# Nanobody design review: an HTH cro/C1-type domain-containing protein

The target is an HTH cro/C1-type domain-containing protein from Verrucomicrobiota.

Target sequence: MSRTHNKTSLPRFSALPKTYETLCRLHMPRTIHDGIELEAATEIIDLMAGHKLTKDQEDYLTTLADLVAVYEENHIDQLPKLKPHEFLAAHLDNIGMSATAWGKLIGIDRSTASRLLRGERKFNTDHIRKTAEALHIDAGLMI

Starting nanobody sequence: DVQLQASGGGSVQAGGSLRLSCVASQNIFENGLVGWYRQVPGSQRERVALILADSISYAGSVEGRFTISRDNAKNSIYLQMNNLKPEDSAVYYCRALYGRLYWGQGTQVTVSS

Structure prediction before any mutation:
């Protein structure tokens, strides 16, 4: 199931709350126990991904994405899913772009770019947005 | 605990109309991500229509035929379904995400040729 197929039936990003407290009132982050809870969390992530976020929205998205990542690491069910850094590394390899070239493209140094692609450091929302814009890929694939 | 009660399902001929209603025991529709999903046996649930604040979205297959609305005074949401087609036959569920996820029990919609 692709995240991109679900975005066509979601409300606009501008309808999301802008503060951490009001985001939690909409959806309180918790340990994810099943696919129904995963779907709800993914809907909020899809609404936020690829947009310019407030500081609170950025913190909230990061927290929720971490909870989704933990669930997905423990529940690889049907087809292997690439982690965000694995997806990006494979894509860069396919288009012949080095870690250093990608880093220059989005404004990070070679060491940071290498650590991000190996999964030793997590993408922040700025990394995701700039990469999605520069490489013309869906930002949701990097969360 | 919060309860959602859906109603308004039934059988109708193609081209007909039905109006689904869903009432919540607490005020969870006003500020939540709320709306309607449907499921055909053996398939995954499909988003039909959602509201968040002043933003409304529809699945492409129902856009122009279905209208979602919310009445905050009655803690209710509605789905007006016009020009129904056999492929709209499904169990319809209301859902609210506000703090936690709440689902109503399904209401069957059957559209005959």
């Amino acid at each position: 199931m692709s995240r991109t197929h679900n975005k066509t039936s979601l409300p606009r990003f501008s309808a999301l709350p802008k503060t951490y407290e009001t985001l939690c009132r909409l959806h309180m982050p918790r340990t994810i126990h099943d696919g129904i809870e995963l779907e709800a969390a993914t809907e909020i992530i899809d609404l936020m991904a690829g947009h310019k976020l407030t500081k609170d929205q950025e913190d909230y998205l990061t927290t929720l994405a971490d909870l989704v990542a933990v669930y997905e690491e423990n529940h690889i069910d049907q087809l292997p899913k690439l982690k965000p850094h694995e997806f990006l590394a494979a894509h860069l390899d396919n288009i012949g772009m080095s870690a250093t070239a990608w880093g220059k493209l989005i404004g990070i140094d070679r060491s940071t770019a290498s650590r991000l692609l190996r999964g030793e450091r997590k993408f922040n929302t700025d990394h995701i947005r700039k990469t999605a814009e520069a490489l013309h890929i869906d930002a949701g694939l990097m969360i | 605990d919060v309860q959602l009660q859906a109603s308004g399902g039934g059988s109708v001929q193609a081209g007909g109309s039905l109006r689904l209603s869903c009432v919540a025991s607490q005020n969870i529709f006003e500020n939540g991500l709320v709306g309607w999903y449907r499921q055909v046996p053996g398939s995954q649930r499909e988003r039909v229509a959602l509201i968040l604040a002043d933003s409304i979205s529809y699945a492409g297959s129902v856009e122009g035929r279905f209208t979602i609305s919310r009445d905050n005074a009655k803690n209710s949401i509605y789905l007006q379904m016009n020009n129904l087609k056999p492929e709209d036959s499904a169990v319809y569920y209301c859902r609210a995400l506000y703090g936690r996820l709440y689902w109503g029990q399904g209401t069957q919609v059957t559209v005959s040729s």

All structures and outcomes here are computed by a structure prediction model rather than measured, so real binding may differ.

## The loops facing target Pro11 and Arg25

The first variant changes binder Leu33 to Phe in CDR1 (numbering is sequential along each chain). In the starting design, which serves as the reference, this leucine rests against target Pro11. The edit is predicted to diminish binding greatly. The model cannot place the binder reliably, perhaps because a broad, rigid ring does not fit the space.

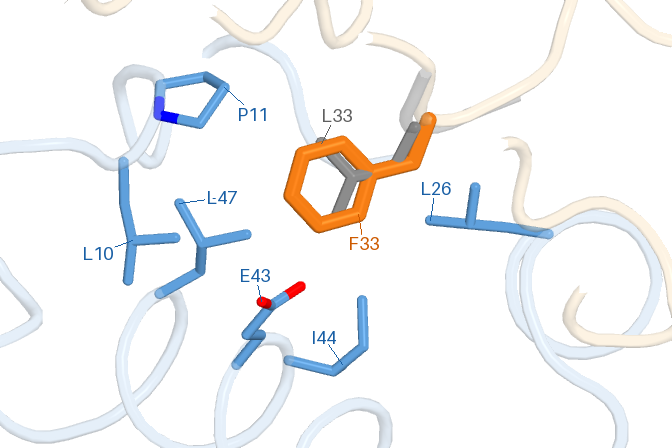
Leu33 to Phe overlaid on the reference pose, with the old side chain gray, the new one orange and target residues, including Pro11 and Leu47, blue. In every panel, a dashed line is a polar contact in that particular model; the text follows the consensus of the predictions, so the two can differ.

The next variant combines Leu33 to Met, Leu52 to Ile and Tyr98 to Val. Both leucines touch target Pro11, Leu52 also meets target Ala15, Leu16 and Leu26, and Tyr98 lies against target Arg25. Together the edits sharply diminish predicted binding. No dependable complex emerges, and the loss cannot be assigned to one edit.

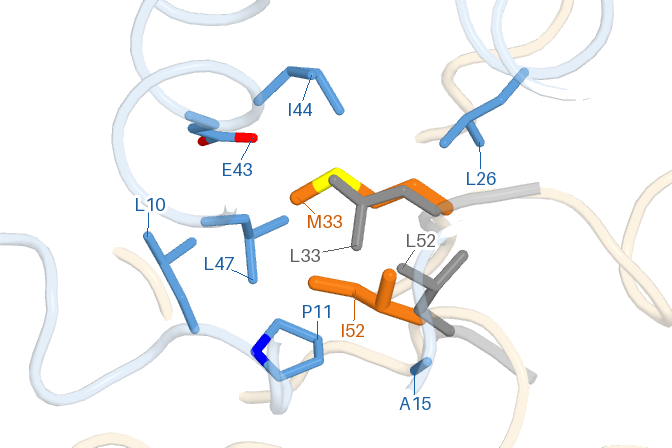
Leu52 to Ile and Leu33 to Met, overlaid near target Pro11, Ala15 and Leu26.

Tyr98 to Arg alone replaces the CDR3 ring beside target Arg25. Binding is predicted to diminish greatly, and the binder's position becomes uncertain. Losing a flat aromatic surface against the target's arginine is a plausible cause.

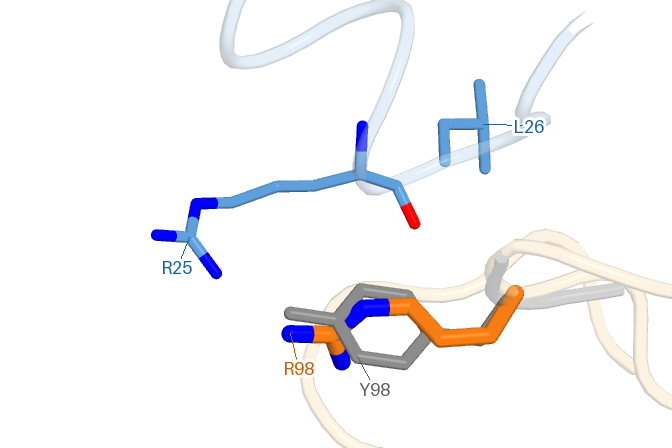
Tyr98 to Arg, overlaid near target Arg25 and Leu26.

Ile51 to Phe alters a CDR2 residue that only grazes target Pro11. The edit is predicted to diminish binding severely, leaving no trustworthy pose. So faint a contact does not explain the loss, though a larger side chain might disturb the binder's own packing.

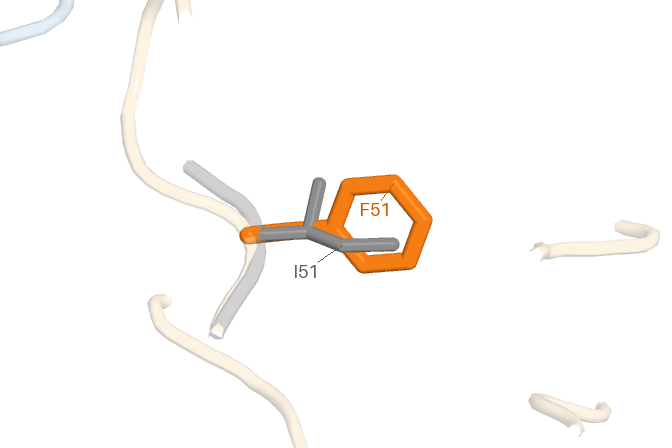
Ile51 to Phe on the reference pose, with no target residue near enough to draw.

## CDR2 and CDR3, from target Ser9 to Ala40

Leu50 to Val, Arg100 to Leu and Leu101 to Phe come together. In the reference, Leu50 touches target Pro11, Arg100 sits near the like charge of target Arg30, and Leu101 contacts target Ile36 and Ala40. The set is predicted to diminish binding greatly. Without a reliable structure, the effects of the three edits remain unresolved.

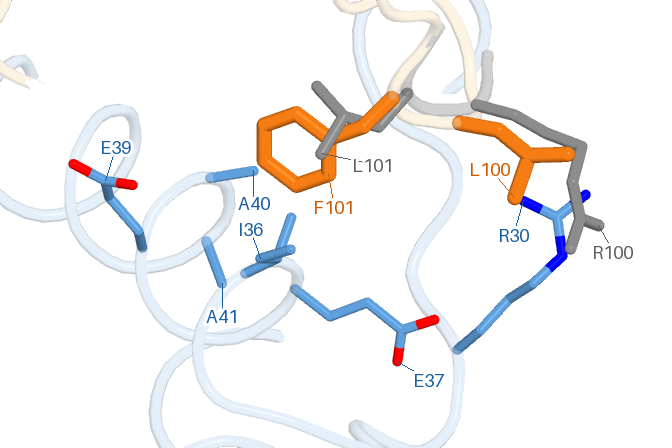
Leu101 to Phe and Arg100 to Leu, overlaid near target Arg30, Ile36 and Ala40.

Another variant joins Ala53 to Tyr, Ser57 to Asp and Tyr98 to Ile. Ala53 skims target Ala15 and Tyr98 meets target Arg25, while Ser57 hydrogen-bonds to the backbone of target Ser9 and lies along Ser9, Leu10 and Pro11. Predicted binding diminishes steeply, and the pose is uncertain. Aspartate may suit the serine's close backbone contact poorly, but that edit is not isolated.

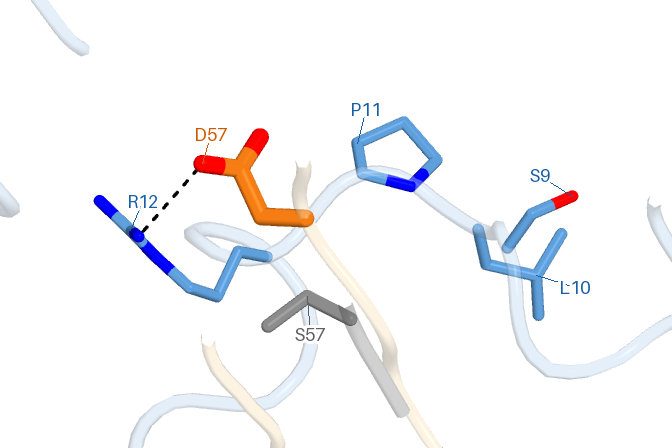
Ser57 to Asp beside target Ser9, Leu10, Pro11 and Arg12.

Arg100 to Asp reverses the binder's positive charge next to target Arg30. This is predicted to boost binding greatly. Asp100 forms a salt bridge with Arg30, so the gain probably comes from exchanging repulsion for attraction. The variant becomes the reference.

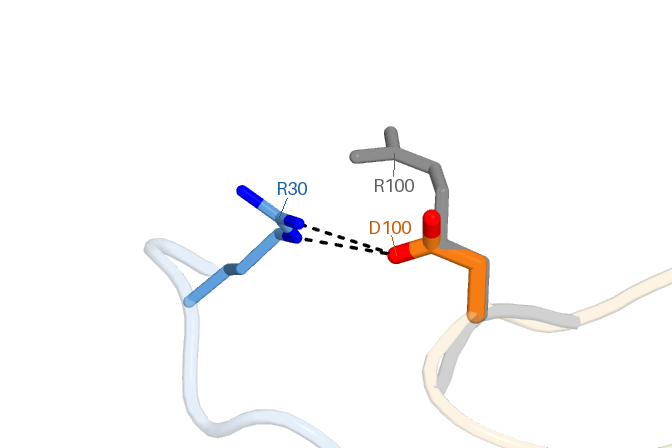
Arg100 to Asp beside target Arg30.

## Around target Ala15 and Leu26

On the Asp100 reference, Leu52 to Phe enlarges the side chain nestled among target Pro11, Ala15, Leu16 and Leu26. The edit is predicted to diminish binding sharply, and the model finds no convincing placement. This hydrophobic patch seems to need leucine's shape as well as its nonpolar character.

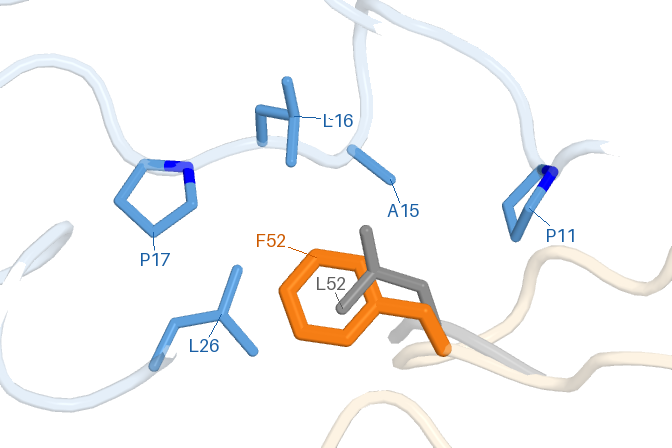
Leu52 to Phe among target Pro11, Ala15, Leu16 and Leu26.

Ser55 to Tyr replaces a small residue that touches target Pro11 and hydrogen-bonds to the backbone of target Arg12. Binding is expected to diminish greatly. The complex is too uncertain to interpret, but tyrosine probably holds its hydroxyl too far out to take over the serine's role.

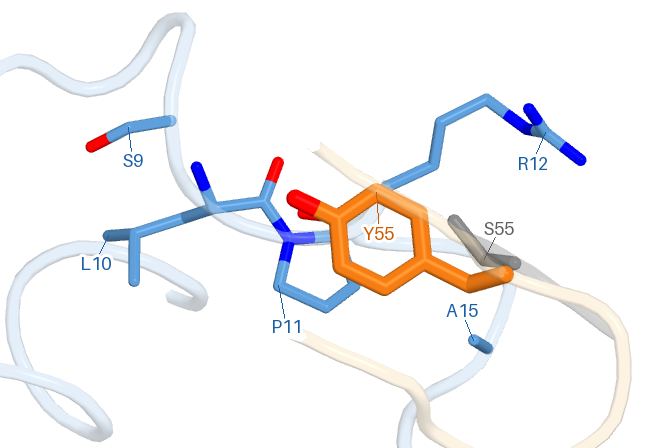
Ser55 to Tyr, overlaid near target Pro11 and Arg12.

Ala53 to Lys puts a long, positive side chain where the binder just brushes target Ala15. It strongly diminishes predicted binding and yields no settled pose. The contacts offer little explanation, although room here may be limited.

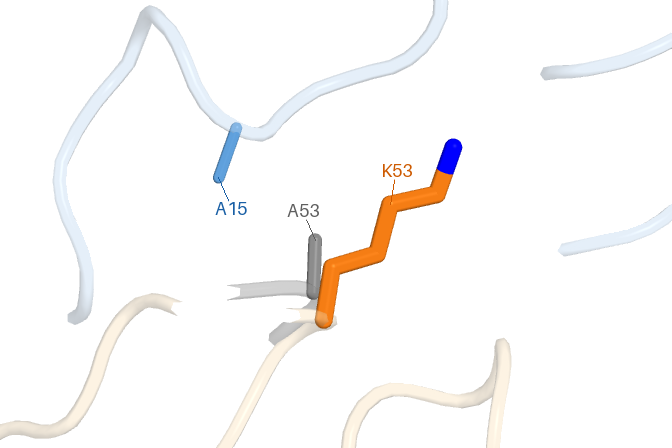
Ala53 to Lys, overlaid near target Ala15.

Gly32 to Ser adds a side chain in CDR1, at a marginal contact with target Leu26. The model predicts greatly diminished binding and cannot position the binder with confidence. The loop may need a backbone shape that glycine allows, though the contacts do not establish this.

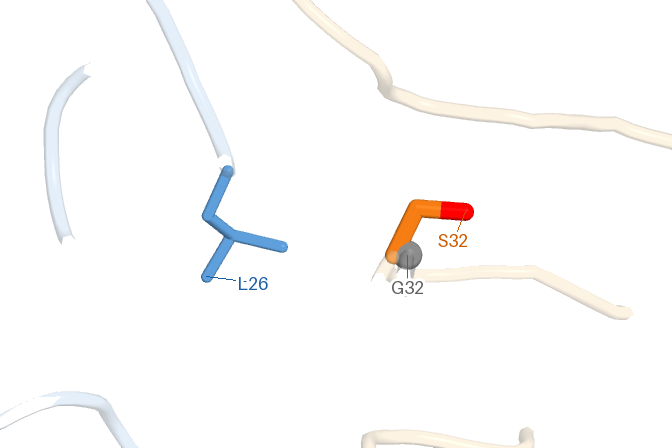
Gly32 to Ser, overlaid near target Leu26.

Ala53 to Asp brings a negative charge to the light contact with target Ala15. This is predicted to diminish binding, though less severely than lysine. Asp53 still only grazes Ala15, and binder Arg47 loses its hydrogen bond to the backbone of target Asn6. That distant loss may reflect a subtle change in how the binder sits.

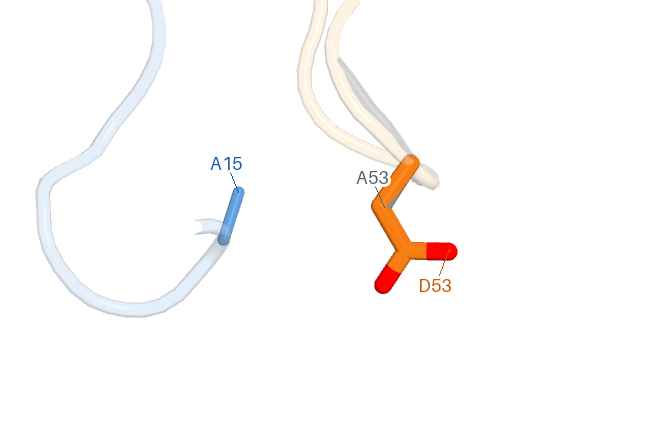
Ala53 to Asp near target Ala15, with the reference binder overlaid on the new pose.

Tyr98 to Asp exchanges the ring against target Arg25 for a short acid. Predicted binding is greatly diminished, with no reliable pose to show a salt bridge. Since both charges fare badly here, the tyrosine's shape or its support of the loop probably matters more than charge pairing.

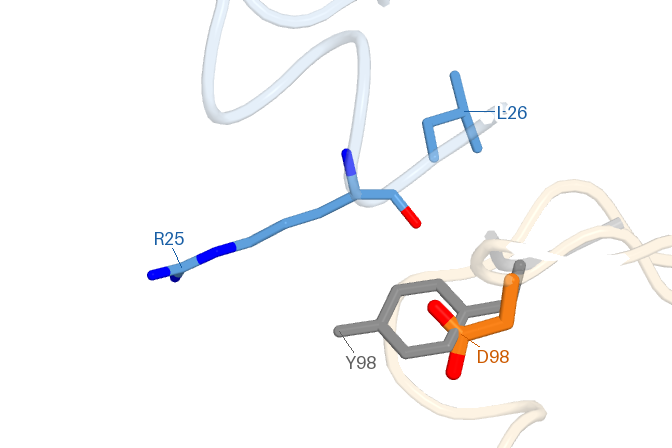
Tyr98 to Asp, overlaid near target Arg25 and Leu26.

Ala53 to Trp places a large ring system where alanine scarcely reaches target Ala15. The edit is predicted to diminish binding greatly, even though Trp53 presses against target Ala15 and Pro17. The added contacts do not explain the result. Every replacement tried here is larger than alanine and loses, suggesting that the position favors a small residue.

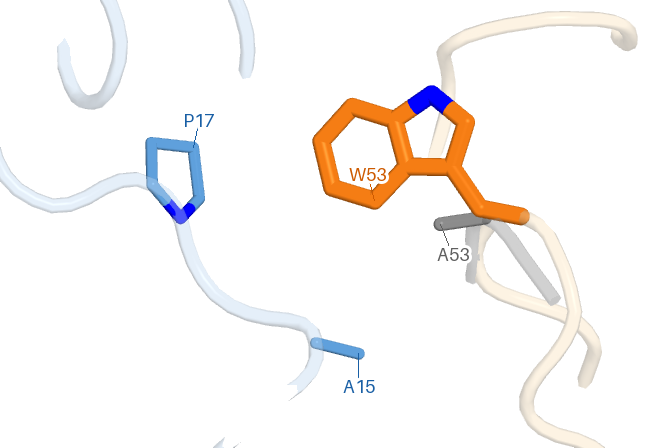
Ala53 to Trp beside target Ala15 and Pro17.

## The target's Pro11 loop and the helix from Ile36 to Leu47

Ser55 to Asn lengthens the polar residue that meets target Pro11 and the backbone of target Arg12. Binding is predicted to diminish sharply. Asn55 keeps the hydrogen bond and lies against both residues, but the binder's pose shifts. Taken with the tyrosine variant, this suggests that extra bulk here interferes with the wider fit.

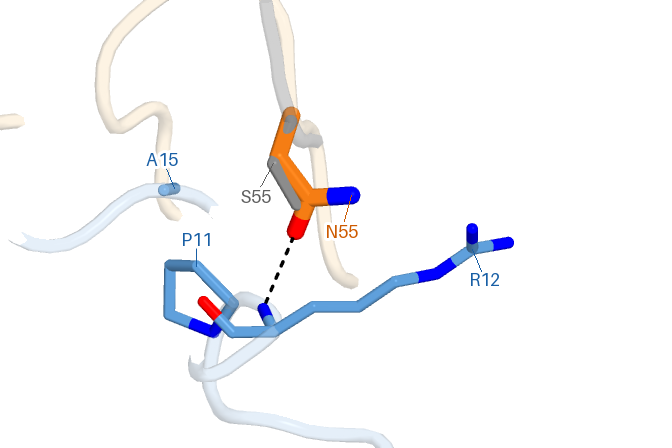
Ser55 to Asn beside target Pro11, Arg12 and Ala15.

Leu33 to Met, now on its own, changes the CDR1 contact with target Pro11. It is predicted to boost binding. Met33 retains Pro11 and also reaches target Leu47, probably because a slender, flexible chain can extend where phenylalanine cannot fit. The earlier loss with Met33 therefore more likely reflects the accompanying edits at positions 52 and 98, although that variant also lacked Asp100. The reference now carries Met33 and Asp100.

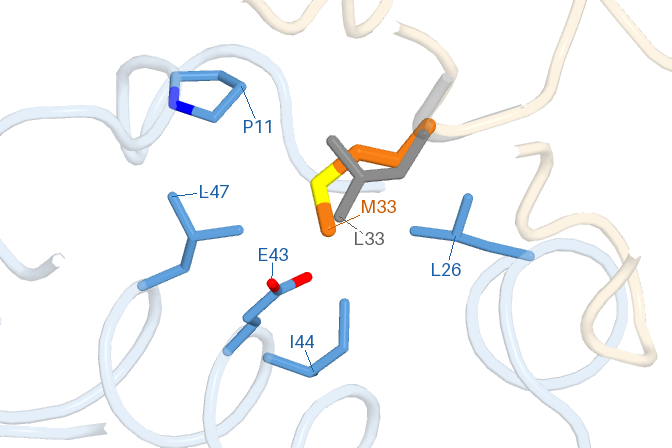
Leu33 to Met among target Pro11, Leu26, Ile44 and Leu47.

Asn31 to Glu, Asp100 to Arg and Leu101 to Ala are made together. Asn31 lightly touches target Leu26, Asp100 holds the salt bridge with target Arg30, and Leu101 rests on target Ile36 and Ala40. The combination is predicted to boost binding and becomes the reference. Glu31 remains a glancing contact, neither Arg100 nor Ala101 engages the target consistently, and binder Trp103 loses its contact with target Ile36. These changes do not explain the gain, and no single edit can take the credit. One possibility is that CDR3 settles differently, sparing the restored arginine its earlier repulsion.

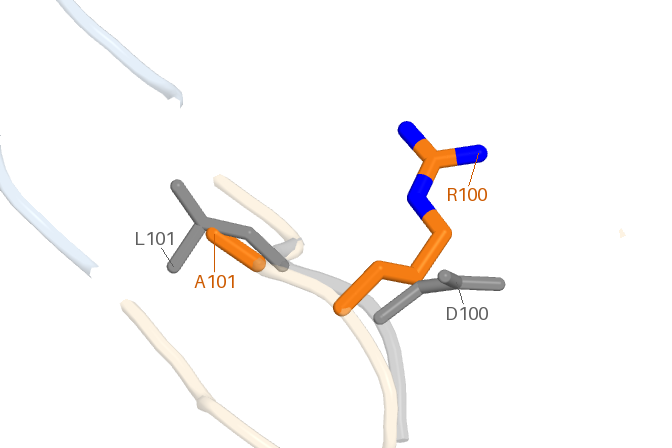
Leu101 to Ala and Asp100 to Arg, with the previous binder overlaid on the new pose and no target residue near enough to draw.

## The whole interface

This last variant is the best overall, and is predicted to boost binding greatly relative to the start. Its net edits are Asn31 to Glu, Leu33 to Met and Leu101 to Ala, with position 100 back at arginine. Its interface is modelled with confidence.

Final nanobody sequence: DVQLQASGGGSVQAGGSLRLSCVASQNIFEEGMVGWYRQVPGSQRERVALILADSISYAGSVEGRFTISRDNAKNSIYLQMNNLKPEDSAVYYCRALYGRAYWGQGTQVTVSS

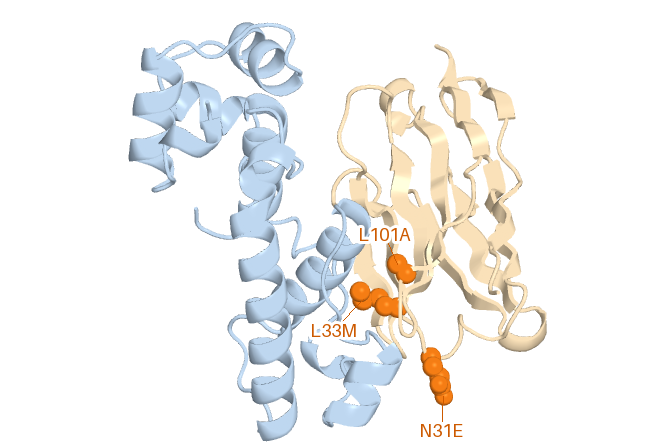
The final complex, with the target pale blue, the binder pale orange and the side chains that differ from the start as orange spheres.

The predictions favor a binder that surrounds target Pro11 with nonaromatic hydrophobic side chains: Met33, Leu50 and Leu52. Beside them, the binder's small Ser55 and Ser57 hydrogen-bond to the backbone of the same target loop.

Several binder positions carry the modelled interface but are never edited, so their tolerance is unknown. Tyr37 hydrogen-bonds to target Glu43, and Arg47 and Arg95 form salt bridges with it. Leu97 lies against target His27 and Ile44, while Gly99 makes backbone hydrogen bonds to target Arg25, Leu26 and Met28.

The predictions also favor keeping binder Gly32, Ile51, Ala53 and Tyr98, although none is a prominent contact in the final complex. At binder position 100, aspartate is preferred while Leu101 is present, but arginine is compatible with the Glu31 and Ala101 combination. The changes the model disfavors are phenylalanine at 33, 51 or 52, larger residues at 32, 53 or 55, and either charge in place of Tyr98.